How does a small helical protein grip a surface where greasy and charged side chains sit side by side? Our target, a DUF192 domain-containing protein from Heliomicrobium, poses that problem. It presents Phe, Trp and Leu side chains that invite burial, interspersed with Arg and Asp side chains that need either water or a polar partner.

Here is the target: MLTPLYQLAIEPHGAAARLLLPVWVDLADSFWRRLRGLLDETVLPPDRGLLLTPCNQIHTVGMGFSIDALYLDGQGVIVDMDEALPPGRLGRRRSGAWSTLELAAGTASRLALQKGHRLRFTPA

And here is our starting minibinder, 65 residues long: DEDTFSSKDERYRRVILMLAEAVFRRVEENGGSSEDLEKVRKVMKKIKSGEPITESDGKILFSVI

The two are predicted to dock like this:
Amino acid sequence: MLTPLYQLAIEPHGAAARLLLPVWVDLADSFWRRLRGLLDETVLPPDRGLLLTPCNQIHTVGMGFSIDALYLDGQGVIVDMDEALPPGRLGRRRSGAWSTLELAAGTASRLALQKGHRLRFTPA
Amino acid sequence: DEDTFSSKDERYRRVILMLAEAVFRRVEENGGSSEDLEKVRKVMKKIKSGEPITESDGKILFSVI
């Protein structure tokens, strides 16, 4: 991963203020970038992520490490999660998701991210 | 960066074949149609024959699950 495009933030109800999180996110917005995903990586650092868009279903086939997957609707709201998804898995479709954020396994718990939270991607 | 995949074809082709095999098993597990199974089988044959893999092939794989 080269220079990340975004810093992750969480937005409280009412959009009063964004809380910046210590996670830097790269974007996979083409078919080949989404399919490649994290296949070229041997590890995903706890401060790095990959946003796949559009994407409502992921896989870990060919990967060597576990991830957290956060499924986001078109407004950036977490509609579902897979925590510590092991390698070699074909994920299930989440019809309510527009994009998927891949994080190092355990990051969602460490940052207390949960269903219903609204995420934002602030230019880094 | 659309050519990145072609420069690493052997590994990515192997991973895509593994993915297609997982998709085939998922379709069988879900009681999917013989038409859907044949779509996946055609993609698998294409990968095994060394033909270029296209975006349409990937879309087919995710369309049946």

Every structure and effect we discuss comes from computation, not from experiment. Mutations are always in the binder, and each mutant is built on and compared with the baseline, the best design so far.

## Mutant 1: Positions 11 and 55

We begin with Arg11His + Glu55Trp. Arg11, in the binder's first helix, packs against target Leu39, hydrogen-bonds to its backbone and forms a salt bridge with target Asp40. Glu55, in the third helix, rests on target Phe31.

The pair is computed to be unfavorable. His11 only grazes Leu39, and Trp55 finds no partner beyond Phe31. Perhaps nothing here repays the lost polar contacts.

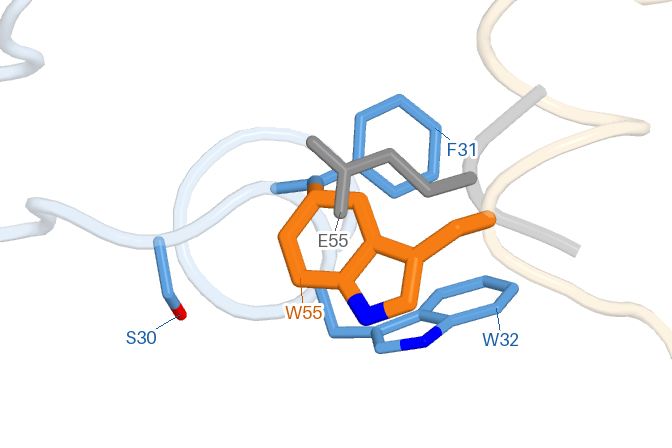
Glu55Trp beside target Ser30, Phe31 and Trp32, with the old side chain gray, the new one orange and target residues blue. The close-ups each come from a single predicted structure, whose polar contacts are dashed; only those that persist from model to model count as bonds in the text.

## Mutant 2: Positions 19 and 62

Next comes Leu19Val + Phe62Ile. Leu19, in the first helix, meets target His59 and Val61. Phe62, in the third, lies against target Gln57 and makes a backbone hydrogen bond to target Arg93.

The modelled interface deteriorates. Val19 keeps both partners, while Ile62 keeps the hydrogen bond but loses Gln57. Both side chains shrink, so looser packing is a plausible cause.

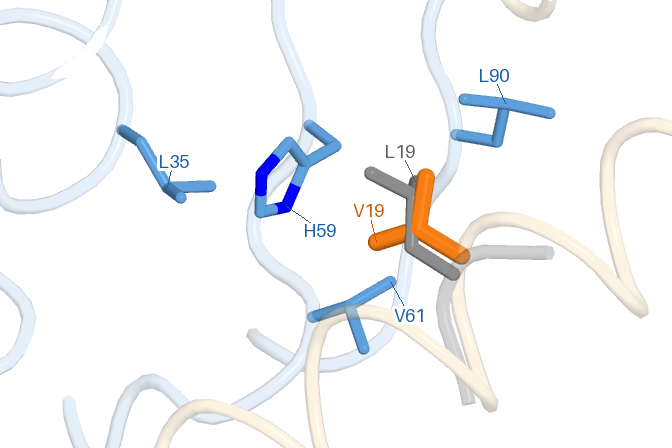
Leu19Val near target Leu35, His59, Val61 and Leu90.

## Mutant 3: Positions 11, 22 and 62

Arg11Lys + Ala22Tyr + Phe62Leu alters the partners of target Leu39 and Asp40 (Arg11), Leu90 (Ala22), and Gln57 and Arg93 (Phe62).

This is computed to be strongly unfavorable. No reliable pose emerges, so we have no new contacts to read. Tyrosine may be too bulky for alanine's place, but we cannot separate it from its companions.

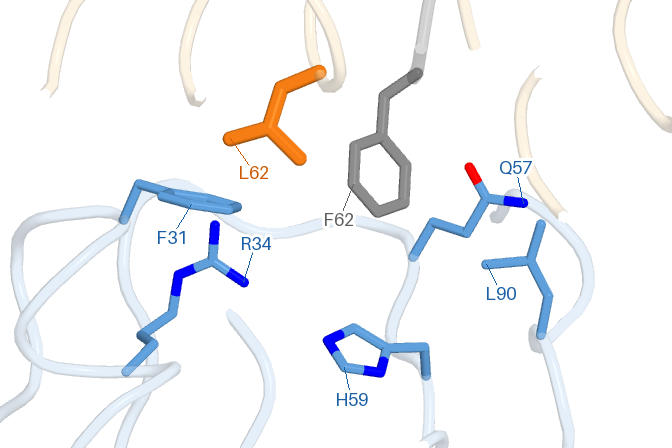
Phe62Leu with target Phe31, Arg34, Gln57, His59 and Leu90.

## Mutant 4: Positions 11 and 26

Now consider Arg11His + Arg26Lys. Arg11 holds target Leu39 and Asp40. Further along the same helix, Arg26 packs on target Leu90 and hydrogen-bonds to the backbone of Leu90 and Gly91, close to the like charge of target Arg92.

Here the modelled interface deteriorates. His11 just brushes Leu39, and Lys26 just brushes Leu90. Lysine preserves the charge, but probably cannot reproduce the spread of hydrogen bonds that arginine offers.

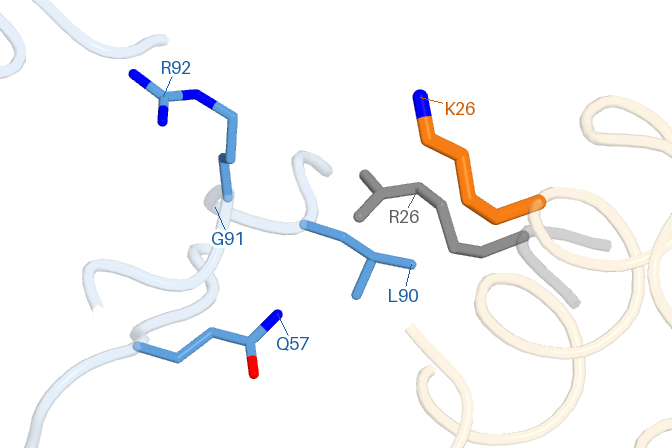
Arg26Lys facing target Gln57, Leu90, Gly91 and Arg92.

## Mutant 5: Positions 19 and 26

Leu19Ser + Arg26Glu replaces the leucine against target His59 and Val61, and reverses the charge beside target Leu90, Gly91 and Arg92.

The modelled interface deteriorates sharply, and the binder's placement becomes uncertain. Glutamate might complement Arg92, but it cannot donate hydrogen bonds to backbone carbonyls, and serine offers little nonpolar surface. Either could be responsible.

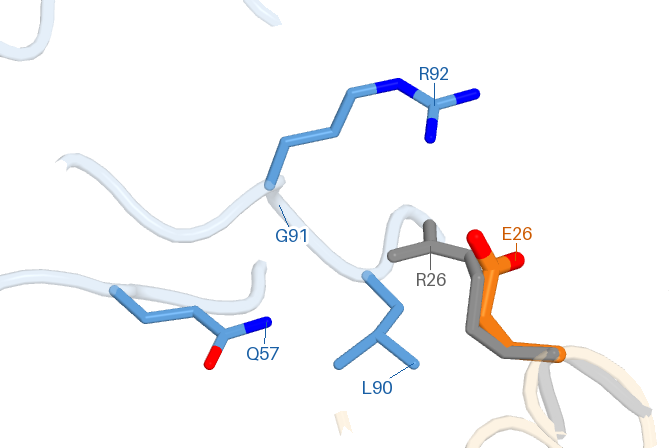
Arg26Glu, laid onto the baseline pose, near target Gln57, Leu90, Gly91 and Arg92.

## Mutant 6: Positions 26, 55 and 65

In Arg26Met + Glu55Asp + Ile65Val, the outgoing residues touch target Leu90 and Gly91 (Arg26), Phe31 (Glu55), and Gln57 and Leu90 (the terminal Ile65).

The combination is computed to be highly unfavorable, with no dependable pose. Methionine cannot make arginine's hydrogen bonds, which is one possible explanation among three simultaneous changes.

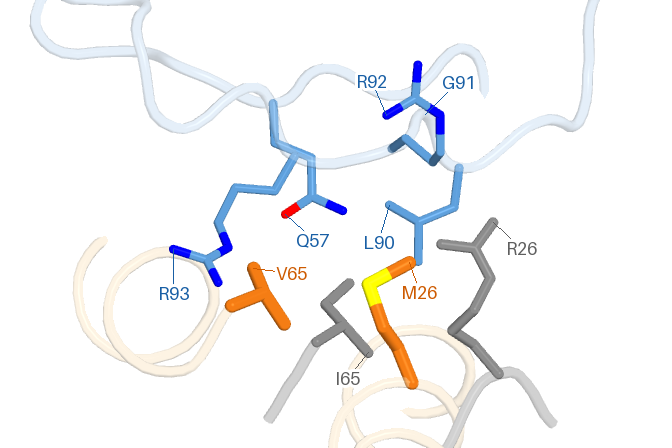
Arg26Met and Ile65Val with target Gln57, Leu90, Gly91, Arg92 and Arg93.

## Mutant 7: Positions 1, 15, 26 and 62

Take Asp1Leu + Val15Met + Arg26Lys + Phe62Gly. Asp1 has no steady partner, whereas Val15 nestles against target Leu39, Val61 and Gly62. Arg26 holds target Leu90 and Gly91, and Phe62 meets target Gln57 and Arg93.

The modelled interface deteriorates severely, leaving no trustworthy pose. Methionine may crowd valine's niche, while glycine removes a ring and tends to destabilize helices.

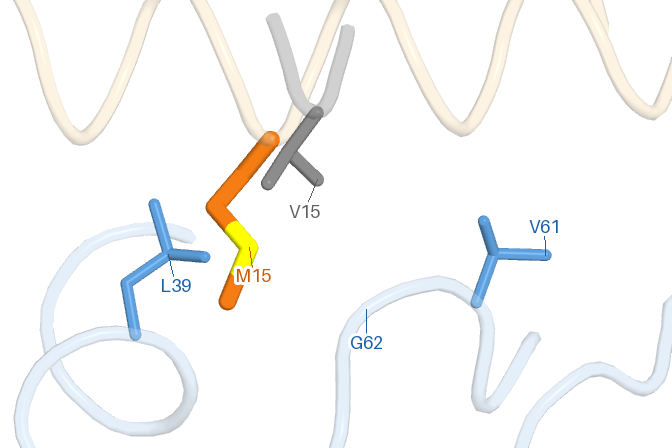
Val15Met against target Leu39, Val61 and Gly62.

## Mutant 8: Positions 5 and 65

Phe5Leu + Ile65Val changes both ends of the binder. Phe5, in the opening loop, sits on target Trp32, and Ile65 touches target Gln57 and Leu90.

This pair is computed to be favorable, and becomes our baseline. Leu5 stays on Trp32, Val65 retains only Leu90, and binder Glu2 gains a backbone hydrogen bond to Trp32. The smaller leucine may let the loop settle closer, though neither mutation is tested alone.

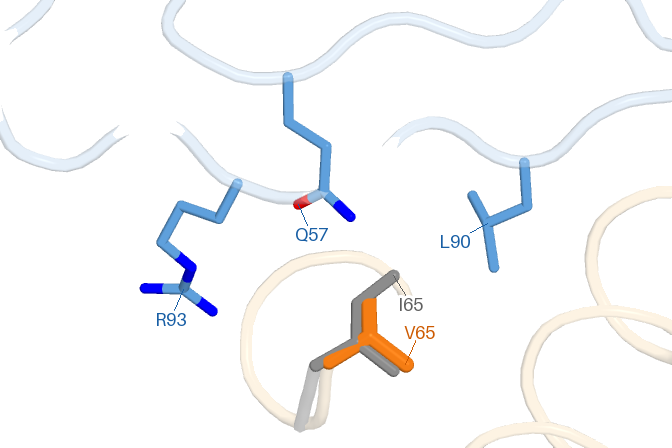
Ile65Val beside target Gln57, Leu90 and Arg93.

## Mutant 9: Positions 12, 55 and 63

We turn to Tyr12Trp + Glu55Ser + Ser63Pro. Tyr12, in the first helix, packs against target Arg36, Leu39 and Asp40, hydrogen-bonding to the last. Glu55 meets target Phe31, and Ser63 skims target Arg93.

The result is computed to be very unfavorable. Trp12 gains target Leu35 but loses Asp40, Ser55 remains on Phe31, and Pro63 packs on Arg93. Binder Phe62 picks up target Ile58, His59 and Leu90 but loses its hydrogen bond to Arg93. Proline may distort the third helix, and the extra packing evidently does not compensate.

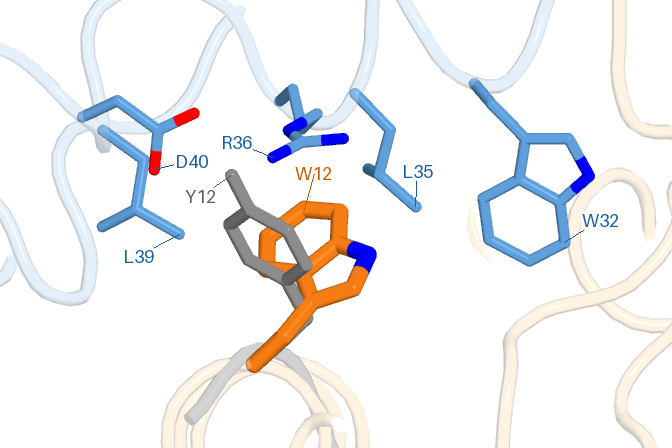
Tyr12Trp among target Trp32, Leu35, Arg36, Leu39 and Asp40.

## Mutant 10: Positions 2, 3, 22 and 55

Next is Glu2Arg + Asp3Asn + Ala22Glu + Glu55Met. Glu2 and Asp3 both make backbone hydrogen bonds to target Trp32. Ala22 lightly touches target Leu90, and Glu55 lies on target Phe31.

The modelled interface deteriorates. Glu22 packs on Leu90 and Met55 on Phe31, but Arg2, Asn3 and even the unchanged Leu5 let go of Trp32. Release of this loop may contribute, as may placing a carboxylate against leucine.

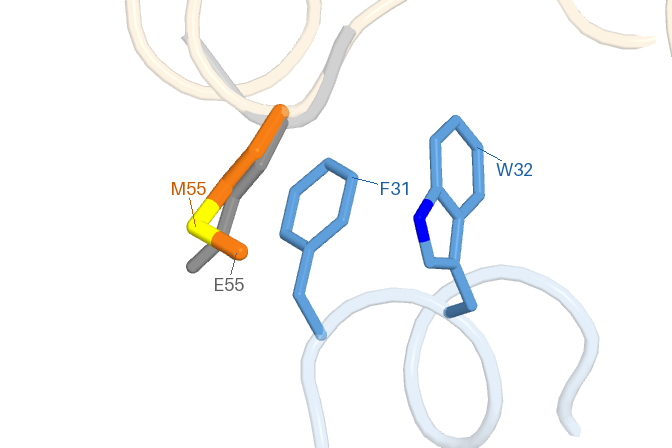
Glu55Met next to target Phe31 and Trp32.

## Mutant 11: Positions 4 and 5

Thr4Leu + Leu5Met concerns the opening loop, where Thr4 grazes target Trp32 and Leu5 packs against it.

The modelled interface is essentially unchanged, and we keep the baseline. Neither new residue holds the target, and Glu2 loses its hydrogen bond. However, binder Lys8 gains a salt bridge with target Asp40, and Arg11 a hydrogen bond to the backbone of target Gly62. Gains and losses seem to cancel.

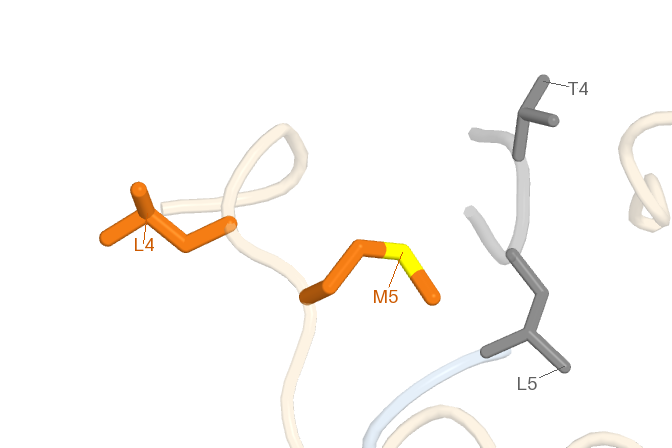
Leu5Met and Thr4Leu, with the old binder laid onto the new pose and no target residue close enough to draw.

## Mutant 12: Positions 15 and 19

Val15Ala + Leu19Pro changes successive turns of the first helix. In this baseline, Val15 contacts target Leu39 and Val61, and Leu19 contacts target His59.

These mutations are computed to be strongly unfavorable, and no convincing pose remains. Alanine would leave a gap, and a mid-helix proline probably disrupts the backbone carrying these contacts.

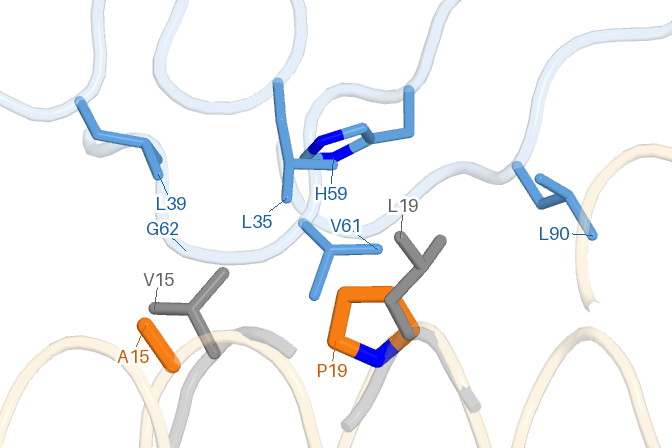
Leu19Pro and Val15Ala, laid onto the baseline pose, with target Leu35, Leu39, His59, Val61, Gly62 and Leu90.

## Mutant 13: Positions 18 and 19

What about Met18Ile + Leu19His? Met18 leans on target Val61, and its neighbor Leu19 on target His59.

The modelled interface deteriorates greatly, with no settled placement for the binder. A polar ring may be ill suited to position 19, or branched isoleucine may fit less well than flexible methionine.

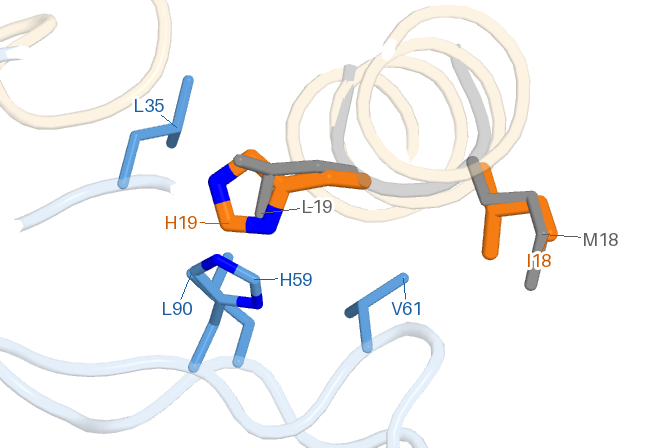
Leu19His and Met18Ile, laid onto the baseline pose, near target Leu35, His59, Val61 and Leu90.

## Mutant 14: Positions 12, 16 and 58

In Tyr12Asn + Ile16Trp + Gly58Lys, Tyr12 starts out against target Arg36, Leu39 and Asp40, Ile16 against target Leu35, and Gly58 just within reach of target Phe31.

The set is computed to be highly unfavorable. Without a reliable pose, we can only suspect that tryptophan and lysine overfill their spaces while asparagine covers too little.

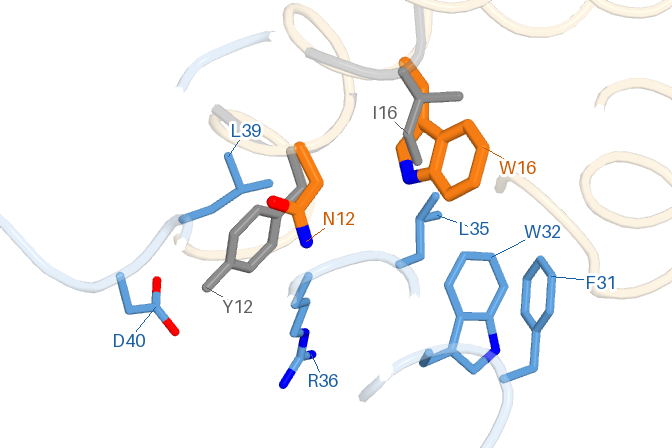
Tyr12Asn and Ile16Trp, laid onto the baseline pose, with target Phe31, Trp32, Leu35, Arg36, Leu39 and Asp40.

## Mutant 15: Positions 5, 12, 49 and 65

Leu5Phe + Tyr12His + Ser49Asn + Val65Ile restores two starting residues and changes two others. Leu5 touches target Trp32, Tyr12 target Arg36, Leu39 and Asp40, and Val65 target Leu90. Ser49, in the second helix, has no steady contact.

The modelled interface deteriorates. Yet Phe5 adds Arg36, His12 keeps the hydrogen bond to Asp40, and Ile65 adds target Gln57 and a backbone hydrogen bond to target Arg93. Asn49 stays clear. The contacts do not explain this result, though it agrees with the earlier preference for Leu5 with Val65.

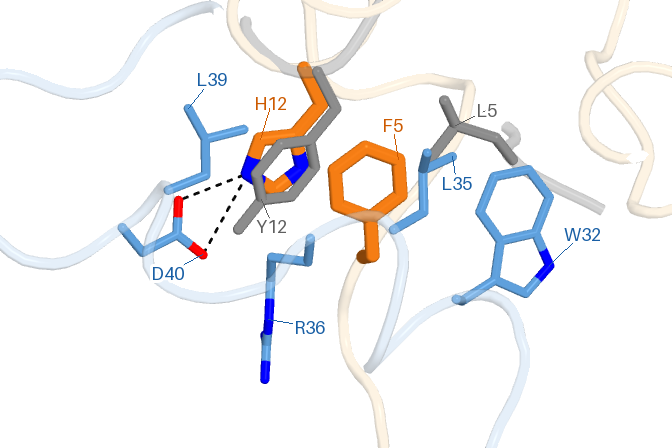
Tyr12His and Leu5Phe beside target Trp32, Leu35, Arg36, Leu39 and Asp40.

## Mutant 16: Positions 11, 12 and 62

Arg11Gln + Tyr12Lys + Phe62Tyr replaces both polar partners of target Asp40, along with the ring that meets target Gln57 and Arg93.

This is computed to be very unfavorable. Gln11 scarcely reaches target Leu39, and Lys12 packs on target Leu35, Arg36 and Leu39, so neither engages Asp40. Tyr62 moves to target Phe31 and His59. Binder Ile16 and Glu55 make new contacts with Phe31, while Glu2 releases target Trp32. Together, these changes suggest a shift to a poorer fit.

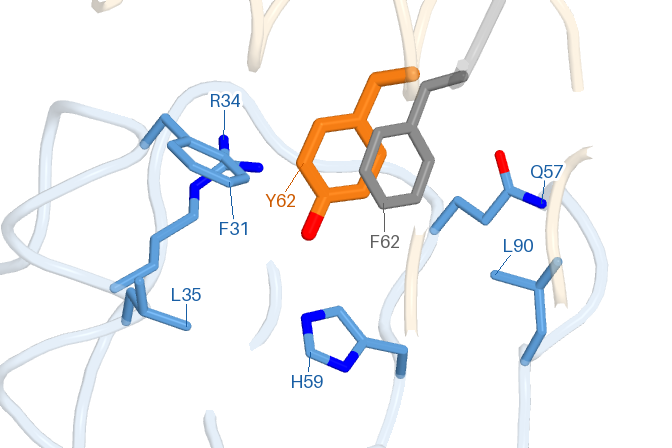
Phe62Tyr among target Phe31, Arg34, Leu35, Gln57, His59 and Leu90.

## Mutant 17: Positions 2, 12 and 22

Now we have Glu2Ser + Tyr12Lys + Ala22Leu. Glu2 bonds through its backbone to target Trp32, Tyr12 spans target Arg36, Leu39 and Asp40, and Ala22 grazes target Leu90.

The net effect is computed to be about neutral, so the baseline stands. Ser2 loses contact, Leu22 packs on Leu90, and Lys12 forms a salt bridge with Asp40 while lying against the like-charged Arg36. These effects plausibly offset one another.

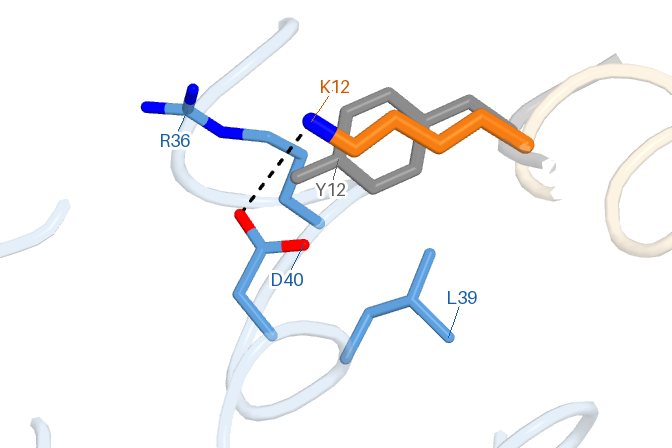
Tyr12Lys with target Arg36, Leu39 and Asp40.

## Mutant 18: Positions 11, 12, 22 and 55

Consider Arg11His + Tyr12Leu + Ala22Ile + Glu55Ile. Arg11 and Tyr12 share target Leu39 and Asp40, with Tyr12 also on target Arg36. Ala22 brushes target Leu90, and Glu55 rests on target Phe31.

The modelled interface improves greatly, giving us a new baseline. His11 packs on Leu39, Leu12 on Arg36, Ile22 on Leu90, and Ile55 on both Phe31 and target Trp32. Binder Asp1 now touches target Ser30 and hydrogen-bonds to the Phe31 backbone, while binder Asp9 forms a salt bridge with Arg36.

Broader nonpolar packing and these new bonds apparently outweigh losing Asp40. His11 also appeared in two unfavorable mutants, so context seems to matter, and no single mutation can take the credit.

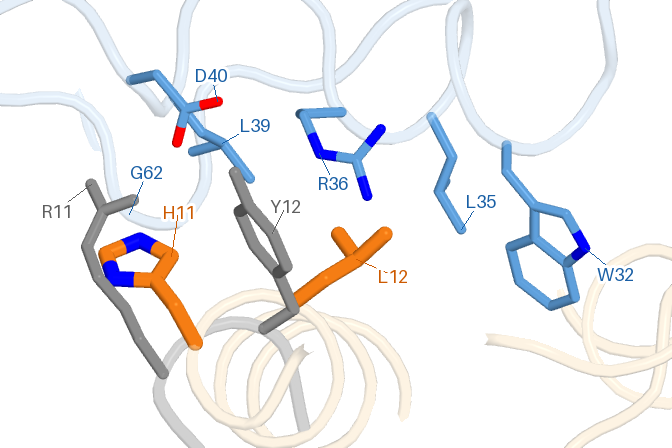
Tyr12Leu and Arg11His near target Trp32, Leu35, Arg36, Leu39, Asp40 and Gly62.

## Mutant 19: Positions 13, 19 and 55

We come to Arg13Ala + Leu19Ile + Ile55Lys. Arg13 has no steady partner, Leu19 now touches target His59 and Leu90, and Ile55 covers target Phe31 and Trp32.

The modelled interface improves, and these mutations are carried forward. Ala13 stays clear of the target, Ile19 trades Leu90 for target Val61, and binder Phe62 picks up Leu90. Lys55 keeps both aromatic partners, presumably through its long carbon chain. Isoleucine may reshape the packing at 19 while preserving leucine's volume, although its contribution is not isolated.

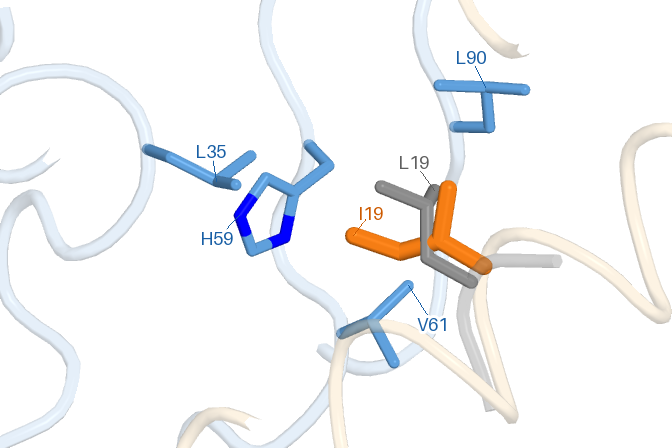
Leu19Ile beside target Leu35, His59, Val61 and Leu90.

## What this target asks of a binder

That last mutant is our best overall: DEDTLSSKDEHLARVILMIAEIVFRRVEENGGSSEDLEKVRKVMKKIKSGEPITKSDGKILFSVV

It carries Phe5Leu + Arg11His + Tyr12Leu + Arg13Ala + Leu19Ile + Ala22Ile + Glu55Lys + Ile65Val. Its interface is confidently predicted, and computed to be far more favorable than the starting one.

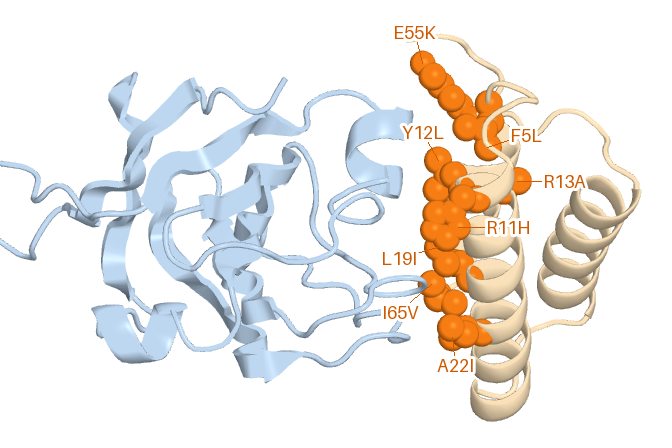
The final complex, with the target pale blue, the binder pale orange and the side chains that differ from the start as orange spheres.

Since mutations always come in groups, our lessons are inferences. The predictions favor a largely aliphatic stripe along the binder's first helix: Leu12, Val15, Ile16, Met18, Ile19 and Ile22, covering target Leu35, Arg36, Leu39, His59, Val61 and Leu90. They favor keeping Arg26 to hydrogen-bond with the backbone of target Leu90 and Gly91, and Phe62 to pack against target Leu35, Gln57 and Leu90. Every mutant replacing either is computed to be unfavorable.

Around target Phe31 and Trp32, the predictions favor nonpolar surface from Leu5 and from isoleucine or lysine at 55, supported by hydrogen bonds from the binder's opening residues. Binder Asp9 supplies a countercharge for target Arg36, whereas pairing with target Asp40 appears dispensable when the surrounding packing is good.

What the predictions discourage is proline within the contacting helices, small or polar residues at 19, and large aromatic rings at 16 or 22. Above all, they favor side chains that fit together, since added contacts alone do not ensure a better modelled interface.